# Side-chain substitutions in a minibinder against a DUF4160 protein

This site asks a binder to cover nonpolar side chains while also accommodating the charged groups next to them. The target is a DUF4160 domain-containing protein from Pseudomonadota, and its sequence here may represent a single domain. The site is largely helical, with alanine, isoleucine and leucine lying close to lysines, arginines and a neighboring loop.

Target sequence: MNTIYRDGKVKISVYADHAPVHFHVRTPDGDSAVDLATMTELAGHANRKLLAKAITWALANRPVIQAEWDKLNGA

Starting minibinder, 89 residues: NNNVENFSPKQKIILAAIYIVLGIITAIIEDDDAPLEKSLKKAKKLLKYTKKLRKKASKYPDLHSAASILVAILNILIDYLKDEIKAAQ

Co-folded model of the target and the binder:
């Protein structure tokens, strides 16, 4: 796991895990897994305001997330 | 990200608008002092604009996808704000 974004109570982390390429939005109230290509929530119950904030950052920074996925998953 | 160096002037304008929308979403989220009803009005106005932007982007698949994601983010934010307003009543 590597945390690549922190802003207040929200974090984005990338794990060594199976496809599809995804990231985790971590909040005090819960976590969500989000598909990188579609920005759709695959699983979880992250705080909705913080999820919106995290996905907003992720859309602007997709290559950073992809690079970290590639490092952790041997691509 | 797209190969921006190959974008037409129209594509560059749409991309700039996408980044402006991203910035406004961030500002709505970060304005902790704003009344919830004002934030909701701003988010709804931005949603209308973003839907028009998505339509303008329809010929450019990557830009259309980005605009569609912005619409989805705004719907999440609007639903959150509606729920918070109800909880405060």
């Amino acid at each position: 796991m590597n945390t690549i974004y922190r802003d207040g109570k929200v974090k984005i982390s990338v794990y060594a895990d199976h496809a599809p390429v995804h990231f985790h939005v971590r909040t005090p109230d819960g976590d969500s897994a989000v598909d990188l290509a579609t920005m759709t929530e695959l699983a979880g119950h992250a705080n909705r305001k913080l999820l919106a904030k995290a996905i907003t950052w992720a859309l602007a920074n997709r290559p950073v997330i992809q690079a970290e996925w590639d490092k952790l998953n041997g691509a | 990200n797209n190969n921006v160096e190959n974008f037409s002037p129209k594509q560059k304008i749409i991309l700039a608008a996408i980044y402006i929308v991203l910035g406004i979403i961030t500002a709505i989220i970060e304005d902790d002092d704003a009344p919830l009803e004002k934030s909701l009005k701003k988010a709804k106005k931005l949603l209308k604009y973003t839907k028009k932007l998505r339509k303008k982007a329809s010929k450019y698949p990557d830009l259309h996808s980005a605009a569609s994601i912005l619409v989805a983010i705004l719907n999440i934010l609007i639903d959150y704000l509606k729920d918070e307003i109800k909880a405060a009543q």

The structures and binding outcomes described here are all computed predictions, with no experimental measurements behind them.

The starting design meets the target with two helices. From binder helix 1, L22 rests on target T56 and I29 on target A52 and K53, while E30 forms a salt bridge with target K53. Binder D32, in the following loop, pairs with target K49. Binder helix 3 presents I69, L70, I73, I76 and Y80 to a strip running from target T38, M39 and L59 to R48 and K49. Each mutant is built on and compared with the current lead, which is initially this design.

## The middle of helix 3

Modeling suggests that, upon substitution of I to F at position 69, the binder loses much of its affinity. Binder I69 sits against target loop residues T38 and M39 and helical L59. With phenylalanine there is no reliable model of the complex, so a poor fit of the rigid ring between loop and helix is only an inference.

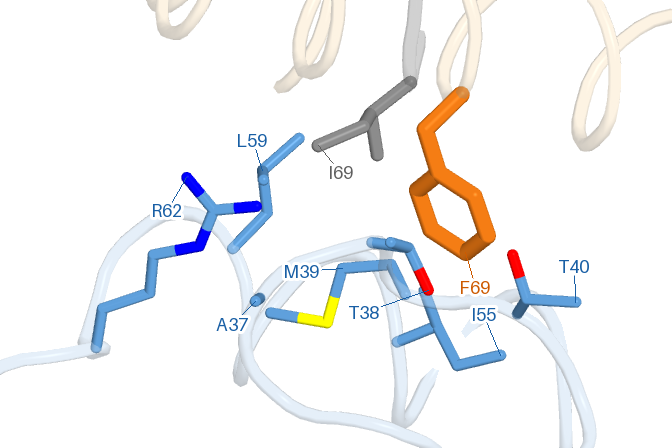
I to F at binder position 69, with the old side chain gray, the new one orange and target residues, including T38, M39 and L59, blue. The close-ups each come from a single predicted structure, whose polar contacts are dashed; the discussion ignores those that don't recur across predictions.

Following substitution of I to M at position 73, the complex shows severely impaired predicted binding. The isoleucine lies against target I55, whereas the methionine mutant cannot be placed on the target with confidence. A longer side chain may need more room than the facing helices allow.

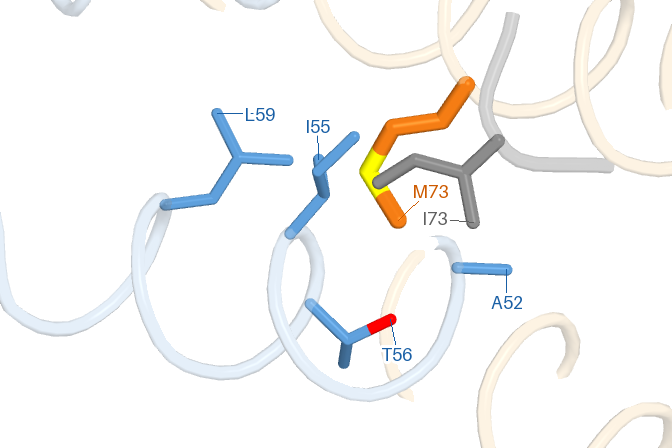
I to M at binder position 73, with target A52, I55, T56 and L59.

Combining L to F at position 22 with I to M at position 73 is predicted to destabilize the complex greatly. The original residues touch target T56 and I55, respectively, and no dependable bound arrangement emerges for the mutant. Since M73 is very costly alone, this pair says little about F22.

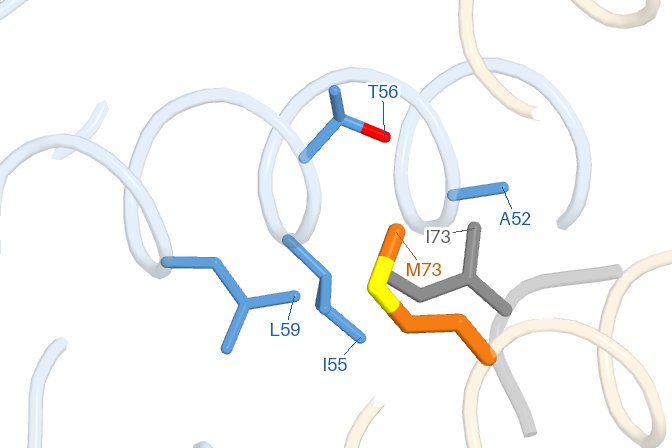
I to M at binder position 73 in the double mutant, near target A52, I55 and T56.

In silico, the affinity of the mutant with N to M at position 1 and I to Q at position 69 declines relative to the current lead. Position 1 has no lasting target contact in either form. Binder Q69 stays against target T38, M39 and L59 and adds hydrogen bonds to target R62 and the A37 backbone. Those bonds may not repay the cost of burying a polar amide, although the glutamine is not tested alone.

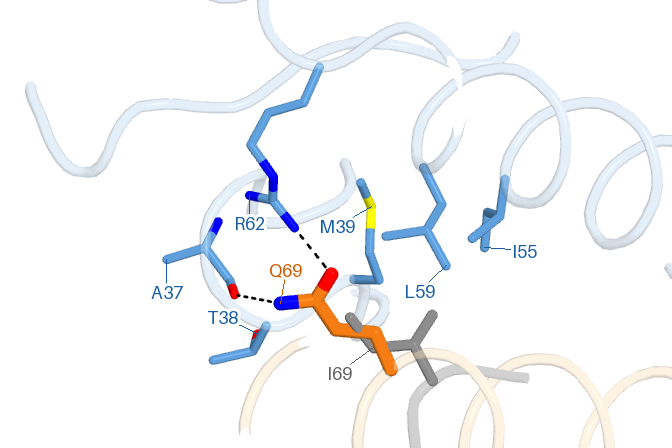
I to Q at binder position 69, with target A37, T38, M39, L59 and R62.

Modeling suggests that, upon substitution of I to T at position 73, the binder gains a great deal of affinity. The side chain's contact shifts from target I55 to A52. Threonine keeps the beta branching of isoleucine but is smaller, which may let helix 3 settle more comfortably against the target helix. A size limit would also fit the result with methionine. This mutant becomes the current lead, and T73 is carried forward.

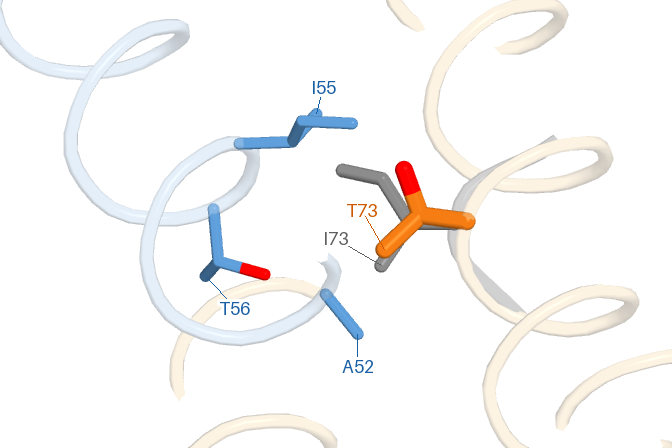
I to T at binder position 73, with target A52, I55 and T56.

## Helix 3 on either side of position 73

Following I to Y at position 69 and Y to E at position 80, the complex shows greatly impaired binding in the model. In the lead, binder I69 covers target T38, M39 and L59, and binder Y80 lies along target R48 and K49. Glutamate might seem suited to those basic residues, but it gives up the ring's broad surface, while tyrosine adds bulk at 69. The mutant has no trustworthy pose, and the two effects cannot be separated.

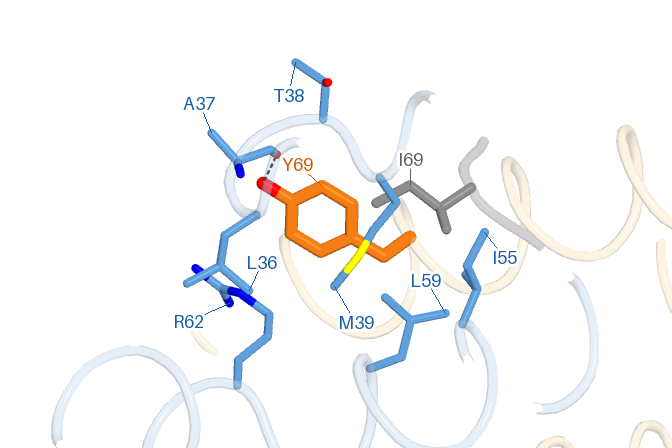
I to Y at binder position 69, with target T38, M39, L59 and their neighbors.

Substituting L to W at position 77 strongly destabilizes the predicted complex. Binder L77 only grazes target A52, and the tryptophan mutant yields no convincing bound structure. The indole may be too large for this position, since a light contact need not mean that there is space to fill.

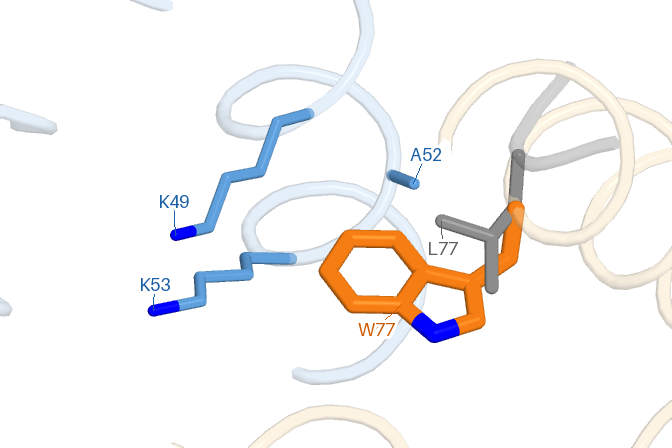
L to W at binder position 77, with target K49, A52 and K53.

The computed affinity of the mutant with I to N at position 69 and Y to P at position 80 falls far below that of the current lead. The substitutions replace residues that rest on the target's T38, M39 and L59 patch and on its R48 and K49, and the new binding geometry is uncertain. Asparagine offers less nonpolar surface, and proline tends to disrupt helices. Either or both could be responsible.

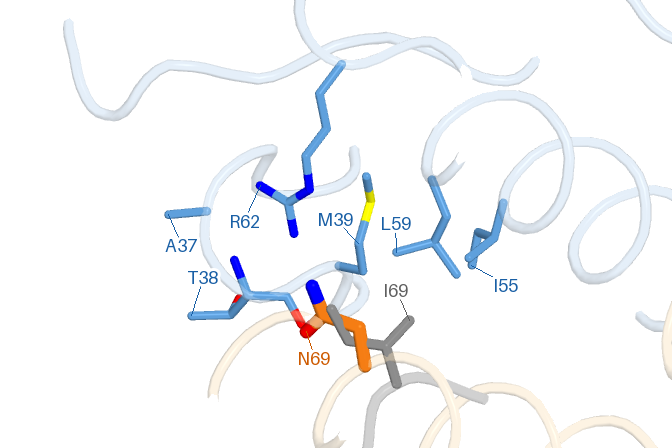
I to N at binder position 69, with target T38, M39, I55 and L59.

Modeling suggests that, with I to M at position 24 and A to R at position 72, the binder gains affinity. Position 24, in helix 1, makes no persistent target contact before or after. Nor does binder A72, but the longer R72 reaches the target loop and forms a hydrogen bond with the T38 backbone. That bond is a plausible contributor, though neither substitution is isolated. Both M24 and R72 pass into the current lead.

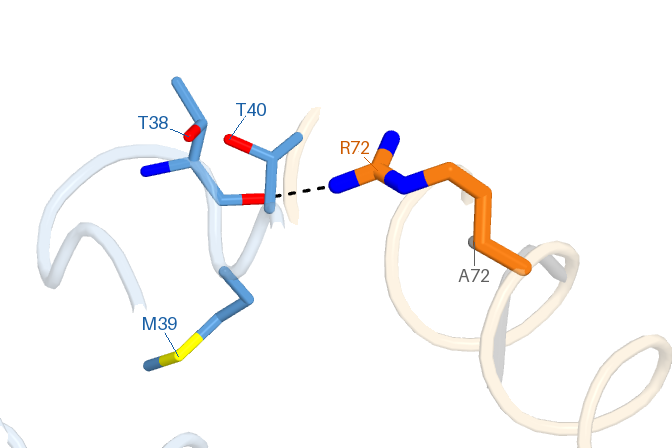
A to R at binder position 72, with target T38, M39 and T40.

## Contacts along the target helix

Following L to I at position 22 and R to S at position 72, the complex shows essentially unchanged predicted binding. Binder I22 touches target T56 and L59 just as the lead's leucine does, while S72 loses the bond to the target T38 backbone. Either that bond matters little or isoleucine compensates for it, so the preceding gain cannot safely be assigned to arginine. The lead keeps L22 and R72.

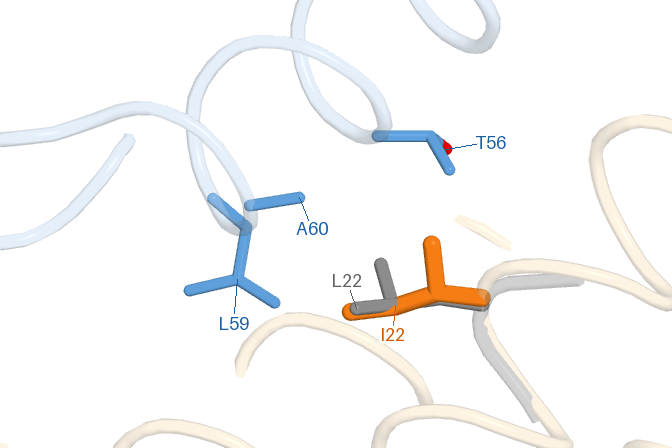
L to I at binder position 22, with target T56, L59 and A60.

Substituting I to V at position 76 is predicted to destabilize the complex. Both side chains lean on target R48, and the mutant even gains a contact between binder A66 and target L59. The contacts alone therefore do not explain the decline, though the shorter valine may cover less of the arginine's aliphatic stem.

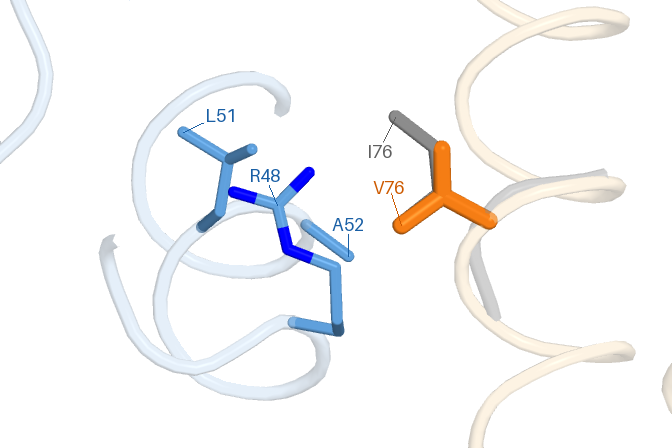
I to V at binder position 76, with target R48, L51 and A52.

In silico, affinity declines sharply from the current lead with I to Q at position 29. In the lead, this helix 1 isoleucine nestles among target K49, A52 and K53, whereas the glutamine mutant has no well-defined placement. The alanine and the lysine stems probably form a nonpolar patch that an amide suits poorly, despite the charges nearby.

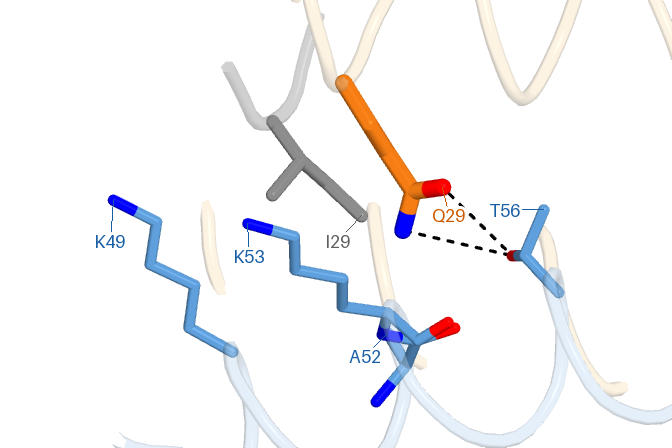
I to Q at binder position 29, with target K49, A52, K53 and T56.

Modeling suggests that, with I to M at position 25 and Y to N at position 80, the binder suffers a large loss of affinity. Position 25 brushes target T56 in both forms, and binder N80 still meets target R48 and K49. Elsewhere, binder T73 gains contact with target I55, but binder I29 parts from target K49 and binder E30 loses its salt bridge to target K53. This suggests a shift across the interface that loosens helix 1, though it cannot be traced to one substitution.

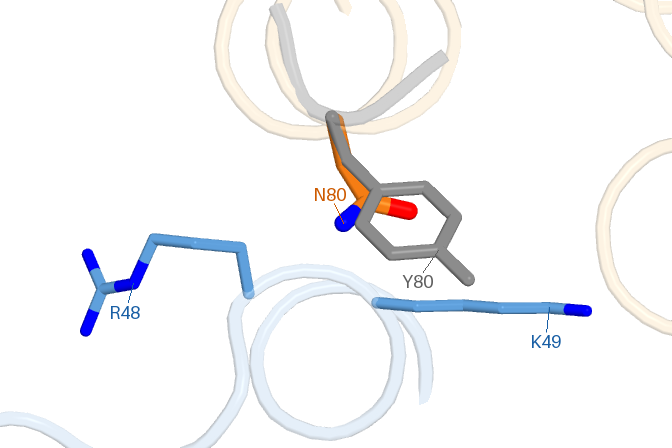
Y to N at binder position 80, with target R48 and K49.

Following T to M at position 73, the complex shows much weaker computed binding. The lead's threonine fits against target A52, and methionine again leaves the binder without a credible bound orientation. The order at this position, threonine ahead of isoleucine ahead of methionine, is consistent with a tight space that favors a short side chain.

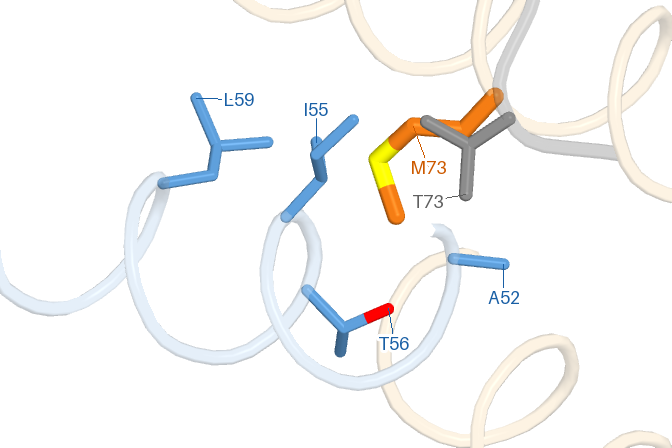
T to M at binder position 73, with target A52, I55, T56 and L59.

Substituting L to W at position 22 greatly destabilizes the modeled complex. Leucine lies against target T56 and L59. Tryptophan keeps the T56 contact and adds a hydrogen bond to its backbone, but trades target L59 for A60. The new bond apparently does not make up for the added bulk or the lost packing against L59, which both leucine and isoleucine provide.

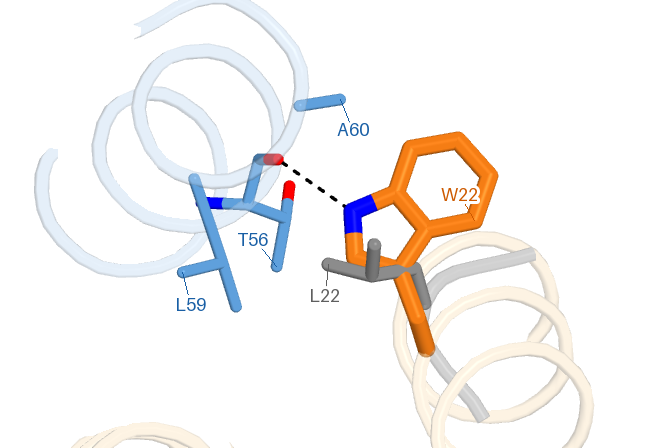
L to W at binder position 22, with target T56, L59 and A60.

## The acidic end of helix 1 and its loop

The predicted affinity of the mutant with D to N at position 32 and I to V at position 76 drops far below that of the current lead. Binder D32, only marginally in contact with target K49 in this lead, gives way to an asparagine that hydrogen bonds to it. As before, binder V76 stays on target R48 and binder A66 gains target L59. Valine alone causes a smaller decline in the same lead, so N32 appears to add a cost, perhaps by removing negative charge near a basic surface.

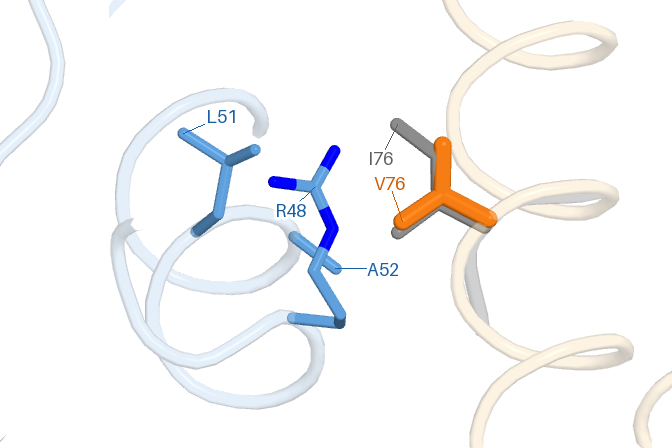
I to V at binder position 76 in the double mutant, near target R48, L51 and A52.

Modeling suggests that, upon substitution of E to D at position 30, the binder gains affinity. Both acids form a salt bridge with target K53, and both lie near the like charge of target D7. The shorter aspartate may balance that attraction and repulsion better. Binder A66 also gains contact with target L59, but this occurs in the less favored V76 mutants too and is not a sufficient explanation. D30 joins the current lead.

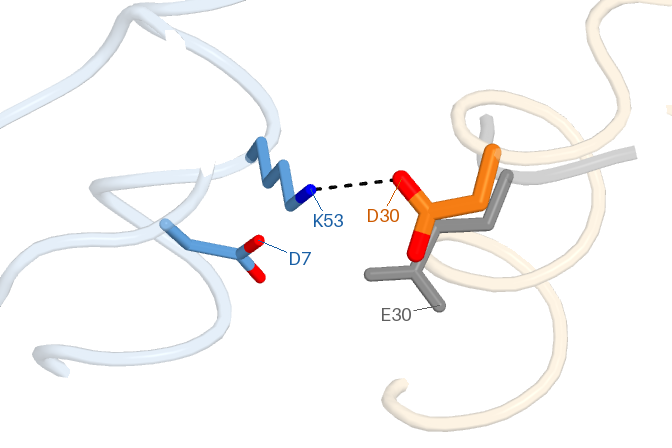
E to D at binder position 30, with target D7 and K53.

## The interface as a whole

The best design of the series carries I to M at position 24, E to D at position 30, A to R at position 72 and I to T at position 73. Its interface is modeled with confidence, and its predicted binding is far better than that of the starting design.

Final sequence: NNNVENFSPKQKIILAAIYIVLGMITAIIDDDDAPLEKSLKKAKKLLKYTKKLRKKASKYPDLHSAASILVRTLNILIDYLKDEIKAAQ

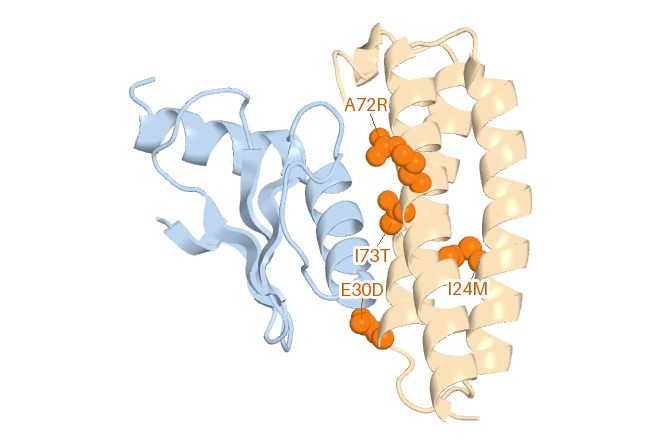
The whole final complex, with the target pale blue, the binder pale orange and side chains that differ from the start shown as orange spheres.

The predictions favor a binder that lays mostly aliphatic side chains along the target helix. On helix 1, these are leucine or possibly isoleucine at 22, facing target T56 and L59, and isoleucine at 29, between target K49 and K53. On helix 3, binder I69 spans the target loop and L59, supported by binder A66 and L70, while binder I76 and Y80 cover the region of target R48 and K49. The clearest gain comes from a short threonine at 73, opposite target A52.

At the edges, the predictions favor aspartate at 30 and probably at 32, near the target lysines. Binder R72 bonds to the backbone of target T38 and M39 in the final model, although its own contribution is uncertain. The predictions disfavor aromatic bulk at 22, 69 and 77, methionine at 73, a shortened side chain at 76, and amides at 29 and probably 69. Replacing Y80 also looks risky, though it is only tested alongside other substitutions. On this surface, an added hydrogen bond does not appear to make up for poorer nonpolar fit or a lost complementary charge.